Client: The target is a YkgJ family cysteine cluster protein from the PVC group.

Target sequence: MKHSSSLPWYKKGLHFSCTECGKCCTGAPGFVLISEQEIQEMAHFLEISVKNFKKLYIKKRNNQTFLIEKKSPEGYSCVFFRDKKCTVYSARPSQCRLYPFWPENLLSRQTWEQAANFCEGITCKGAVFSQEKIDEMKEIQMQTNEHYVVNE

Starting binder: GIKVNLKNLKMILEPLINYEKDPKVRKALKKLYKYVKKRAKRNEISKEELEEIKSYVKEVLSVIDDPSKLSFMRRLAHPVPKLFKLIFMN

Consultant: Every structure and binding outcome here is a computed prediction, with nothing measured experimentally.

Client: Weaker or stronger: the binder with Pro15 to Ala and Pro67 to Glu?

Consultant: Much weaker, by prediction. Pro15, in the binder's first helix, rests against target Pro29, which alanine only grazes. Pro67, in the fourth helix, lies against target Asn117 and Phe118, whereas glutamate just brushes Phe118. Both contacts thin out, so neither substitution can be singled out. The starting design remains the incumbent.

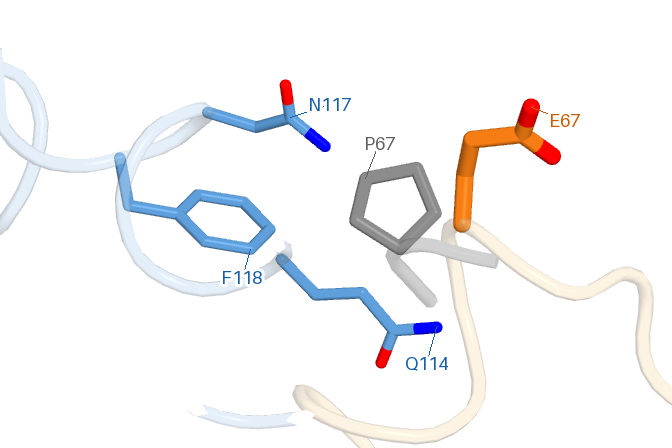
Pro67 to Glu beside target Gln114, Asn117 and Phe118, with the old side chain gray, the new one orange and target residues blue. In every panel, a dashed line is a polar contact in that particular model; a bond that most other predictions lack is treated as absent in the text.

Client: Does Pro67 to Glu alone undermine what the incumbent already does well?

Consultant: Yes, it undermines predicted binding, though less than the pair did. Glutamate again gives up proline's fit against target Asn117 and Phe118, and binder Tyr19 and Asp66 lose packing too. A new backbone hydrogen bond from binder Pro79 to target Gln64 does not compensate. A compact, nonpolar ring probably suits that aromatic neighbor better than a flexible, charged chain.

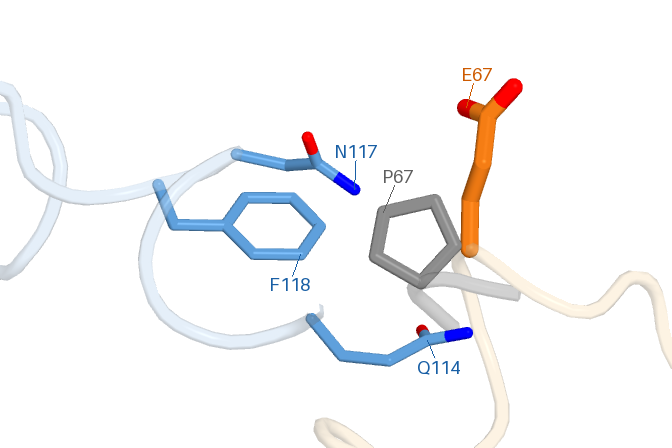
Pro67 to Glu, with target Gln114, Asn117 and Phe118.

Client: Can you tell me whether Pro15 to Ala with Ala77 to Ser improves or worsens binding?

Consultant: It improves predicted binding, and this becomes the incumbent. Ala15 keeps contact with target Pro29 this time. Ser77, in the fourth helix, retains alanine's packing against target Glu104 and its backbone hydrogen bond to target Asn145, and adds a hydrogen bond to Glu104. A small hydroxyl beside a carboxylate is a plausible gain, but the credit belongs to the pair.

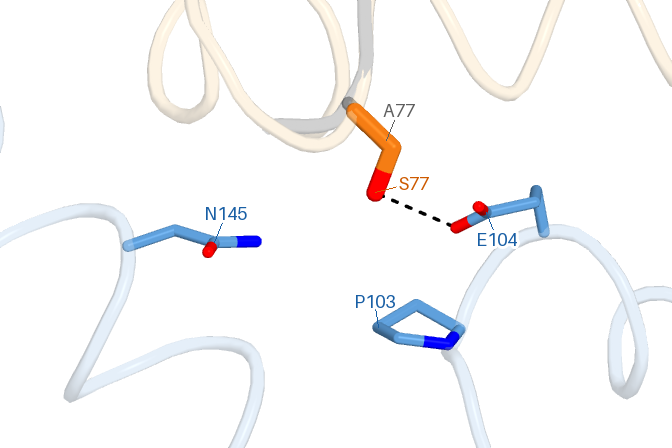
Ala77 to Ser, with target Pro103, Glu104 and Asn145.

Client: Does Asn8 to Val with Met11 to Gln do anything to binding at all?

Consultant: Yes, it sharply weakens predicted binding, and the binder cannot be placed reliably. In the incumbent's first helix, Asn8 hydrogen-bonds to target Asn62, and Met11 lies against target Phe31 and Arg61. Valine's side chain cannot make that bond, and glutamine brings a polar amide to an aromatic surface. Either could be responsible.

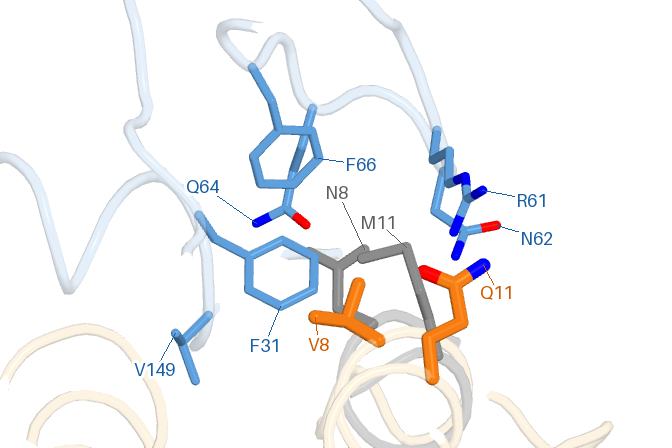
Asn8 to Val and Met11 to Gln, with target Phe31, Arg61, Asn62, Gln64 and Phe66.

Client: Does Val4 to Ser with Leu70 to Pro disrupt the binder's association with the target?

Consultant: Yes, predicted association is badly disrupted, leaving no trustworthy arrangement. Val4, in a loop, only skims target Asn151, while Leu70 nestles among target Glu104, Asn105, Gln114 and Ala115. Proline would shorten that reach and could distort the fourth helix. That makes it the likelier cause, though it is not isolated.

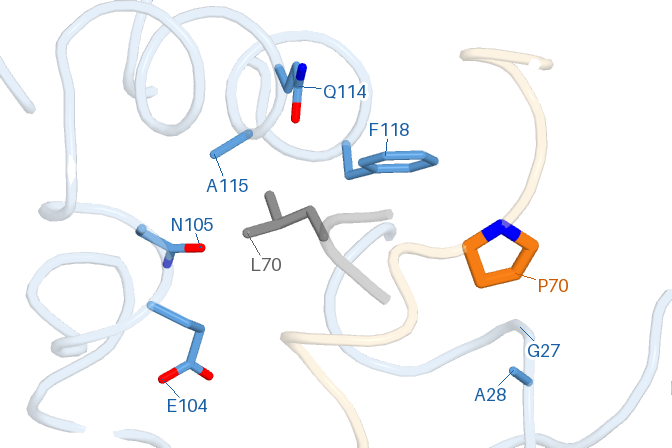
Leu70 to Pro, laid onto the earlier design's pose, with target Glu104, Asn105, Gln114, Ala115 and Phe118.

Client: Is the binder weaker or stronger with Met11 to Ile and Met73 to Arg?

Consultant: Far weaker in the prediction, again without a dependable placement. Isoleucine is hydrophobic, but its branched shape may not reproduce Met11's fit against target Phe31 and Arg61. Met73, in the fourth helix, only brushes target Glu104, Leu107 and Thr111, and arginine might crowd that space or bury a charge. The two effects cannot be separated.

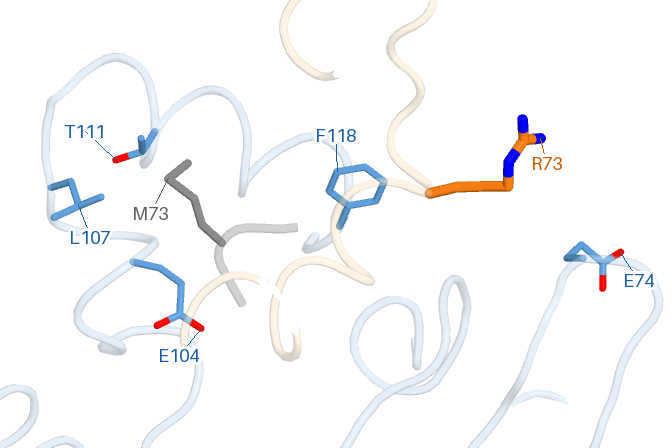
Met73 to Arg, laid onto the earlier design's pose, with target Glu104, Leu107, Thr111 and Phe118.

Client: Does Asp66 to Glu undermine the incumbent's hold on the target?

Consultant: Yes, severely, according to the prediction. Asp66, in the loop before the fourth helix, both hydrogen-bonds to target Gln114 and sits snugly against it. Glutamate keeps the bond but loses the close fit, and binder Leu70 leaves target Asn105. With charge unchanged, the extra length may be the problem, although these modest shifts hardly explain so large a drop.

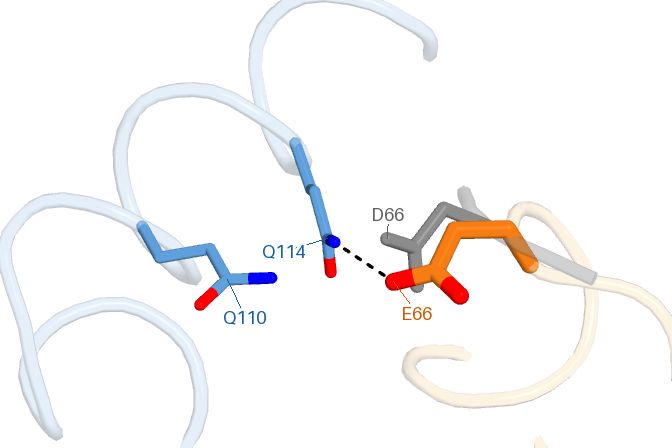
Asp66 to Glu, with target Gln110 and Gln114.

Client: Does Phe88 to Gln improve or worsen binding?

Consultant: It greatly worsens predicted binding. Phe88, in the fifth helix, covers target Leu107, which glutamine scarcely reaches. The binder shifts, and despite new contacts elsewhere, its Leu70 comes away from target Glu104, Asn105 and Gln114. I infer that the large hydrophobic ring helps seat this whole side of the interface.

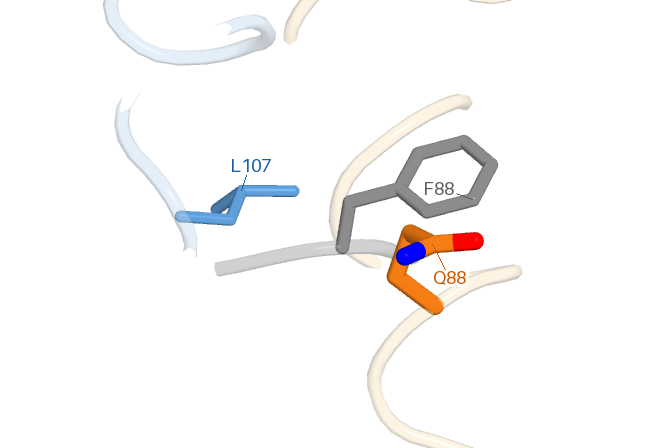
Phe88 to Gln, with target Leu107.

Client: Does Pro79 to Leu do anything to binding?

Consultant: Yes, it strengthens predicted binding, and the incumbent now carries Leu79 along with Ala15 and Ser77. Proline, in the fourth helix, meets target Phe31, while leucine also reaches target Leu33 and Phe66. Binder Ala15 gains contact with Phe31, as Ile12 loses it and Tyr19 and Leu70 shed some packing. Covering more of this hydrophobic patch seems to outweigh those losses.

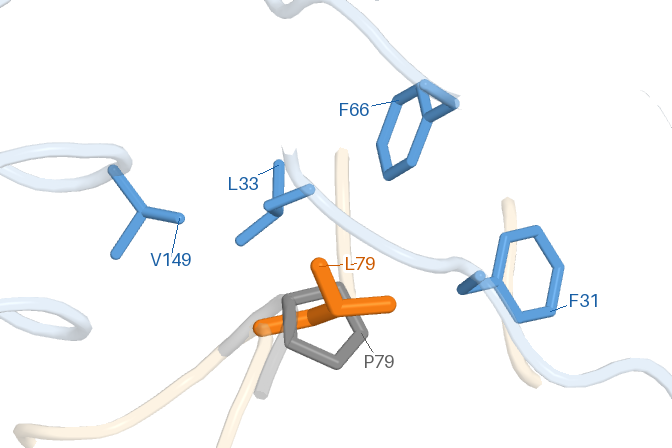
Pro79 to Leu, with target Phe31, Leu33, Phe66 and Val149.

Client: Does Arg75 to Asn disrupt association with the target?

Consultant: No, predicted association is essentially unaffected, and the incumbent keeps arginine. From the fourth helix, Arg75 hydrogen-bonds to the backbone of target Ala28 and Pro29. Asparagine retains the Pro29 bond and leans against target Phe31, while binder Ser71 picks up contacts with Ala28 and Pro29. Hydrogen bonding to this loop may matter more than positive charge.

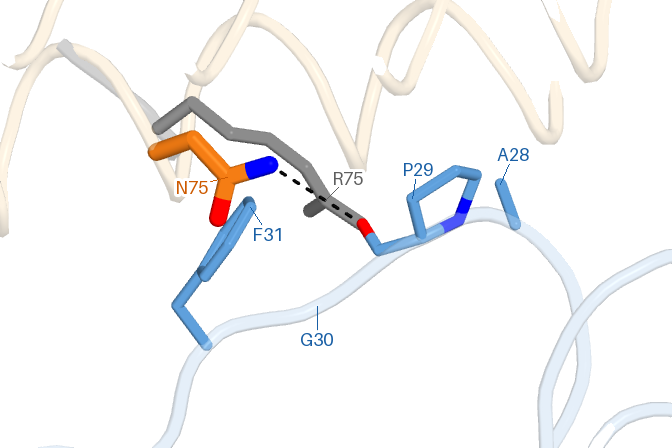
Arg75 to Asn, with target Ala28, Pro29, Gly30 and Phe31.

Client: Weaker or stronger with Tyr56 to Phe?

Consultant: Weaker, as modelled. Neither residue, in the third helix, makes lasting contact with the target. Binder Ala15 loses target Pro29 and Tyr19 loses target Ala28, while contacts near target Gln114 rearrange. Removing the hydroxyl may alter how the binder's helices sit together, but the contacts offer no direct explanation.

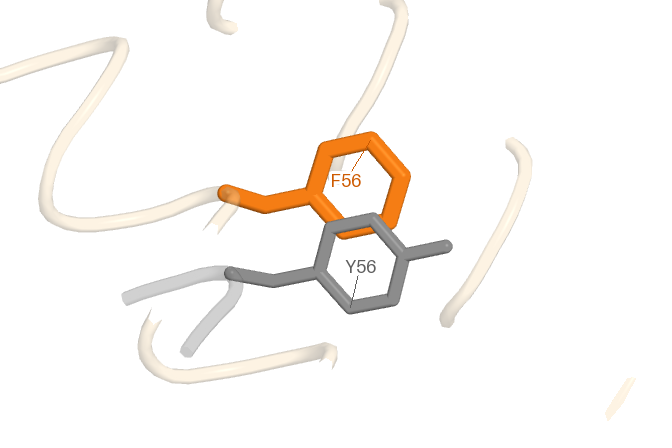
Tyr56 to Phe, with no target residue close enough to draw.

Client: Does Asp66 to Asn with Ser77 to Pro undermine what the incumbent does well?

Consultant: Yes, the pair lowers predicted binding. Asn66 lets go of target Gln114, which aspartate rests against. Pro77 keeps the packing with target Glu104 and the backbone bond to target Asn145, but lacks serine's hydrogen bond to Glu104. Binder Leu70 also leaves Glu104. Both positions give something up, so the cause stays open.

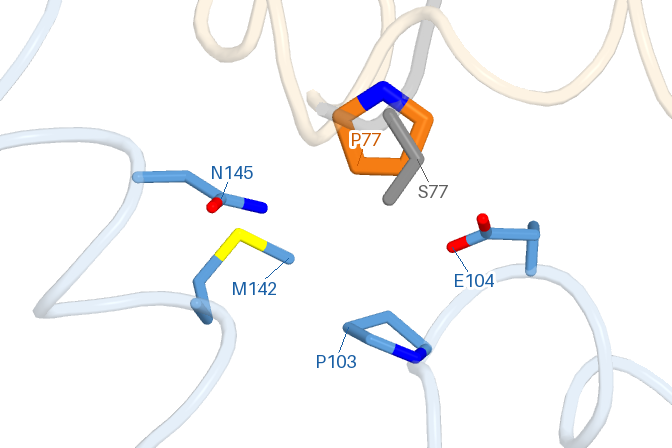
Ser77 to Pro, with target Pro103, Glu104, Met142 and Asn145.

Client: Can you tell me whether Phe88 to Val improves or worsens binding?

Consultant: It worsens it in the prediction. Valine still meets target Leu107, but neighboring binder Met89 loses target Met142. Hydrophobic character alone seems insufficient here, and the ring's size or shape probably counts too.

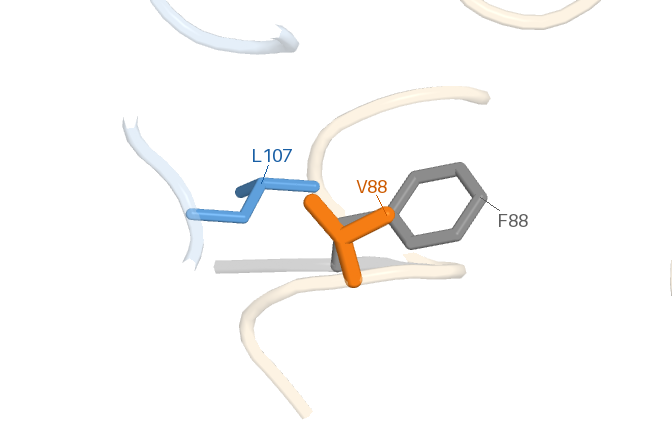
Phe88 to Val, with target Leu107.

Client: Does the binder's Ala28 to Ile affect binding at all?

Consultant: Yes, it weakens predicted binding. This second-helix position has no consistent target contact with either side chain. Yet binder Ala15 leaves target Pro29, and Tyr19 leaves the target's Gly27 and Ala28. Added bulk might nudge the first helix out of place, though that is an inference.

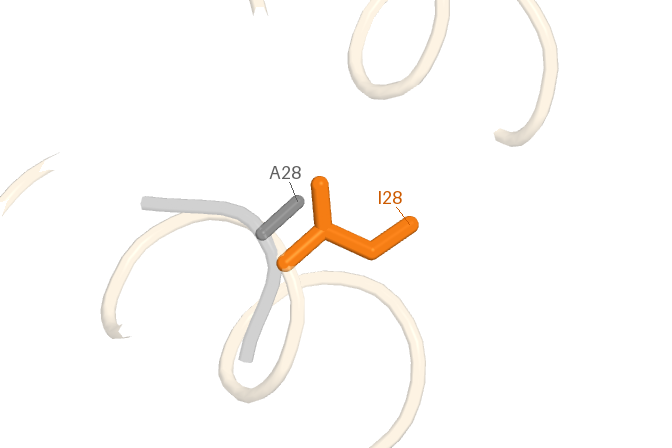
Binder Ala28 to Ile, with no target residue near enough to show.

Client: Does Phe88 to Leu with Met89 to Gln disrupt association?

Consultant: Yes, association is predicted to suffer. Leu88 stays against target Leu107, but Gln89 gives up methionine's contact with target Met142. Binder Tyr19 gains target Gly75 and Tyr76 without making up the difference. Losing either the ring or the nonpolar methionine pairing could account for it.

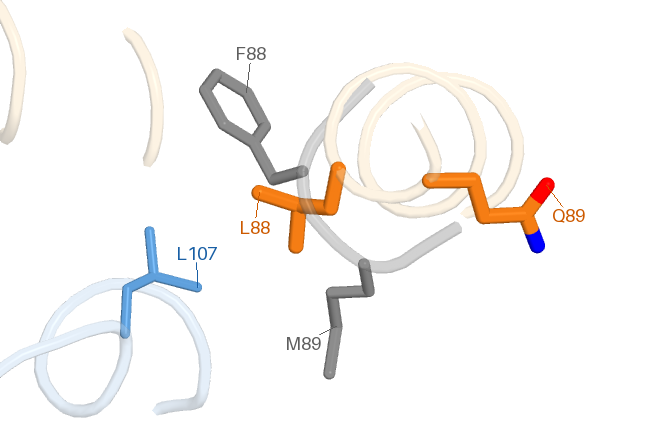
Phe88 to Leu and Met89 to Gln, with the old binder laid onto the new pose and target Leu107 shown.

Client: Weaker or stronger: the binder with Asn18 to Asp?

Consultant: Weaker, by prediction. Asn18, in the first helix, has no persistent target contact, and aspartate merely grazes target Tyr76. The binder shifts: its Tyr19 gains target Gly75 and Tyr76, but Asp66 loses target Gln114, and Pro67 loses target Asn117 and Phe118. Why the added charge would cause that shift is unclear.

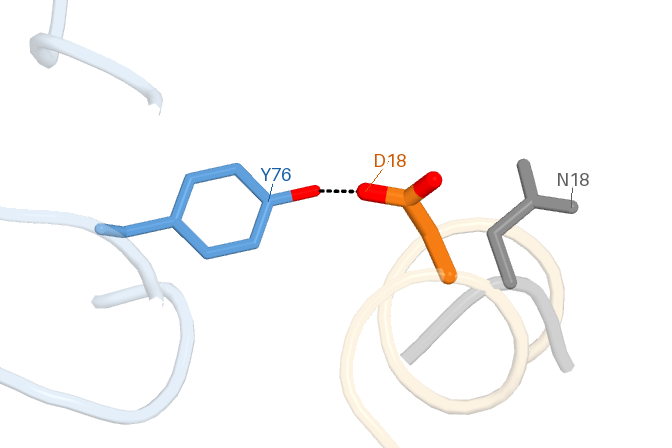
Asn18 to Asp, with target Tyr76.

Client: Which design comes out best overall?

Consultant: The incumbent with Pro15 to Ala, Ala77 to Ser and Pro79 to Leu. Its predicted binding is far better than the starting design's, and its interface is modelled with confidence.

Final binder: GIKVNLKNLKMILEALINYEKDPKVRKALKKLYKYVKKRAKRNEISKEELEEIKSYVKEVLSVIDDPSKLSFMRRLSHLVPKLFKLIFMN

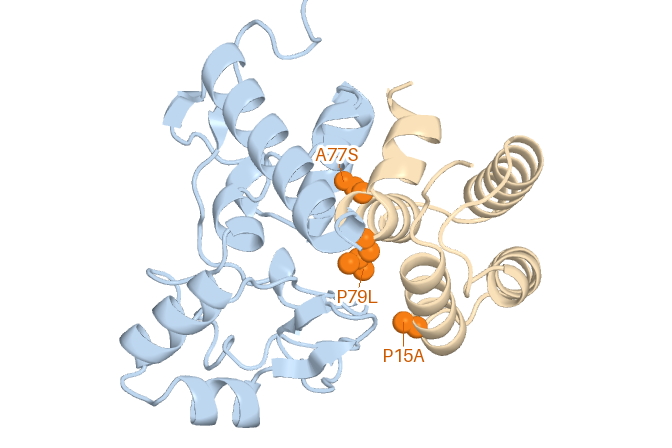
The final complex, with the target pale blue, the binder pale orange and side chains that differ from the start as orange spheres.

Client: What does this target want from a binder?

Consultant: The predictions favor hydrophobic coverage of two areas. Binder Leu79, Met11 and Ala15 gather around target Phe31, with leucine extending to Leu33 and Phe66. Binder Phe88 and Phe84 cover target Leu107, and the large ring at 88 does better than valine or glutamine. Compact Pro67 suits target Phe118, and Leu70 and Met89 add packing, though neither is tested alone.

Polar contacts complete the modelled interface. Binder Ser77 and His78 hydrogen-bond to target Glu104, Asn8 bonds to target Asn62 and Gln64, and Glu14 and Lys85 form salt bridges with target Arg61 and Glu146, respectively. Short Asp66 is preferred beside target Gln114, while position 75 accepts arginine or asparagine as a donor to the target backbone.

The predictions argue against glutamate at binder positions 66 or 67, smaller or polar side chains at 88 and, less certainly, proline at 70 or 77 or replacing Met11. They also favor keeping binder Asn18, Ala28 and Tyr56, since even residues without steady target contacts can influence how the interface settles.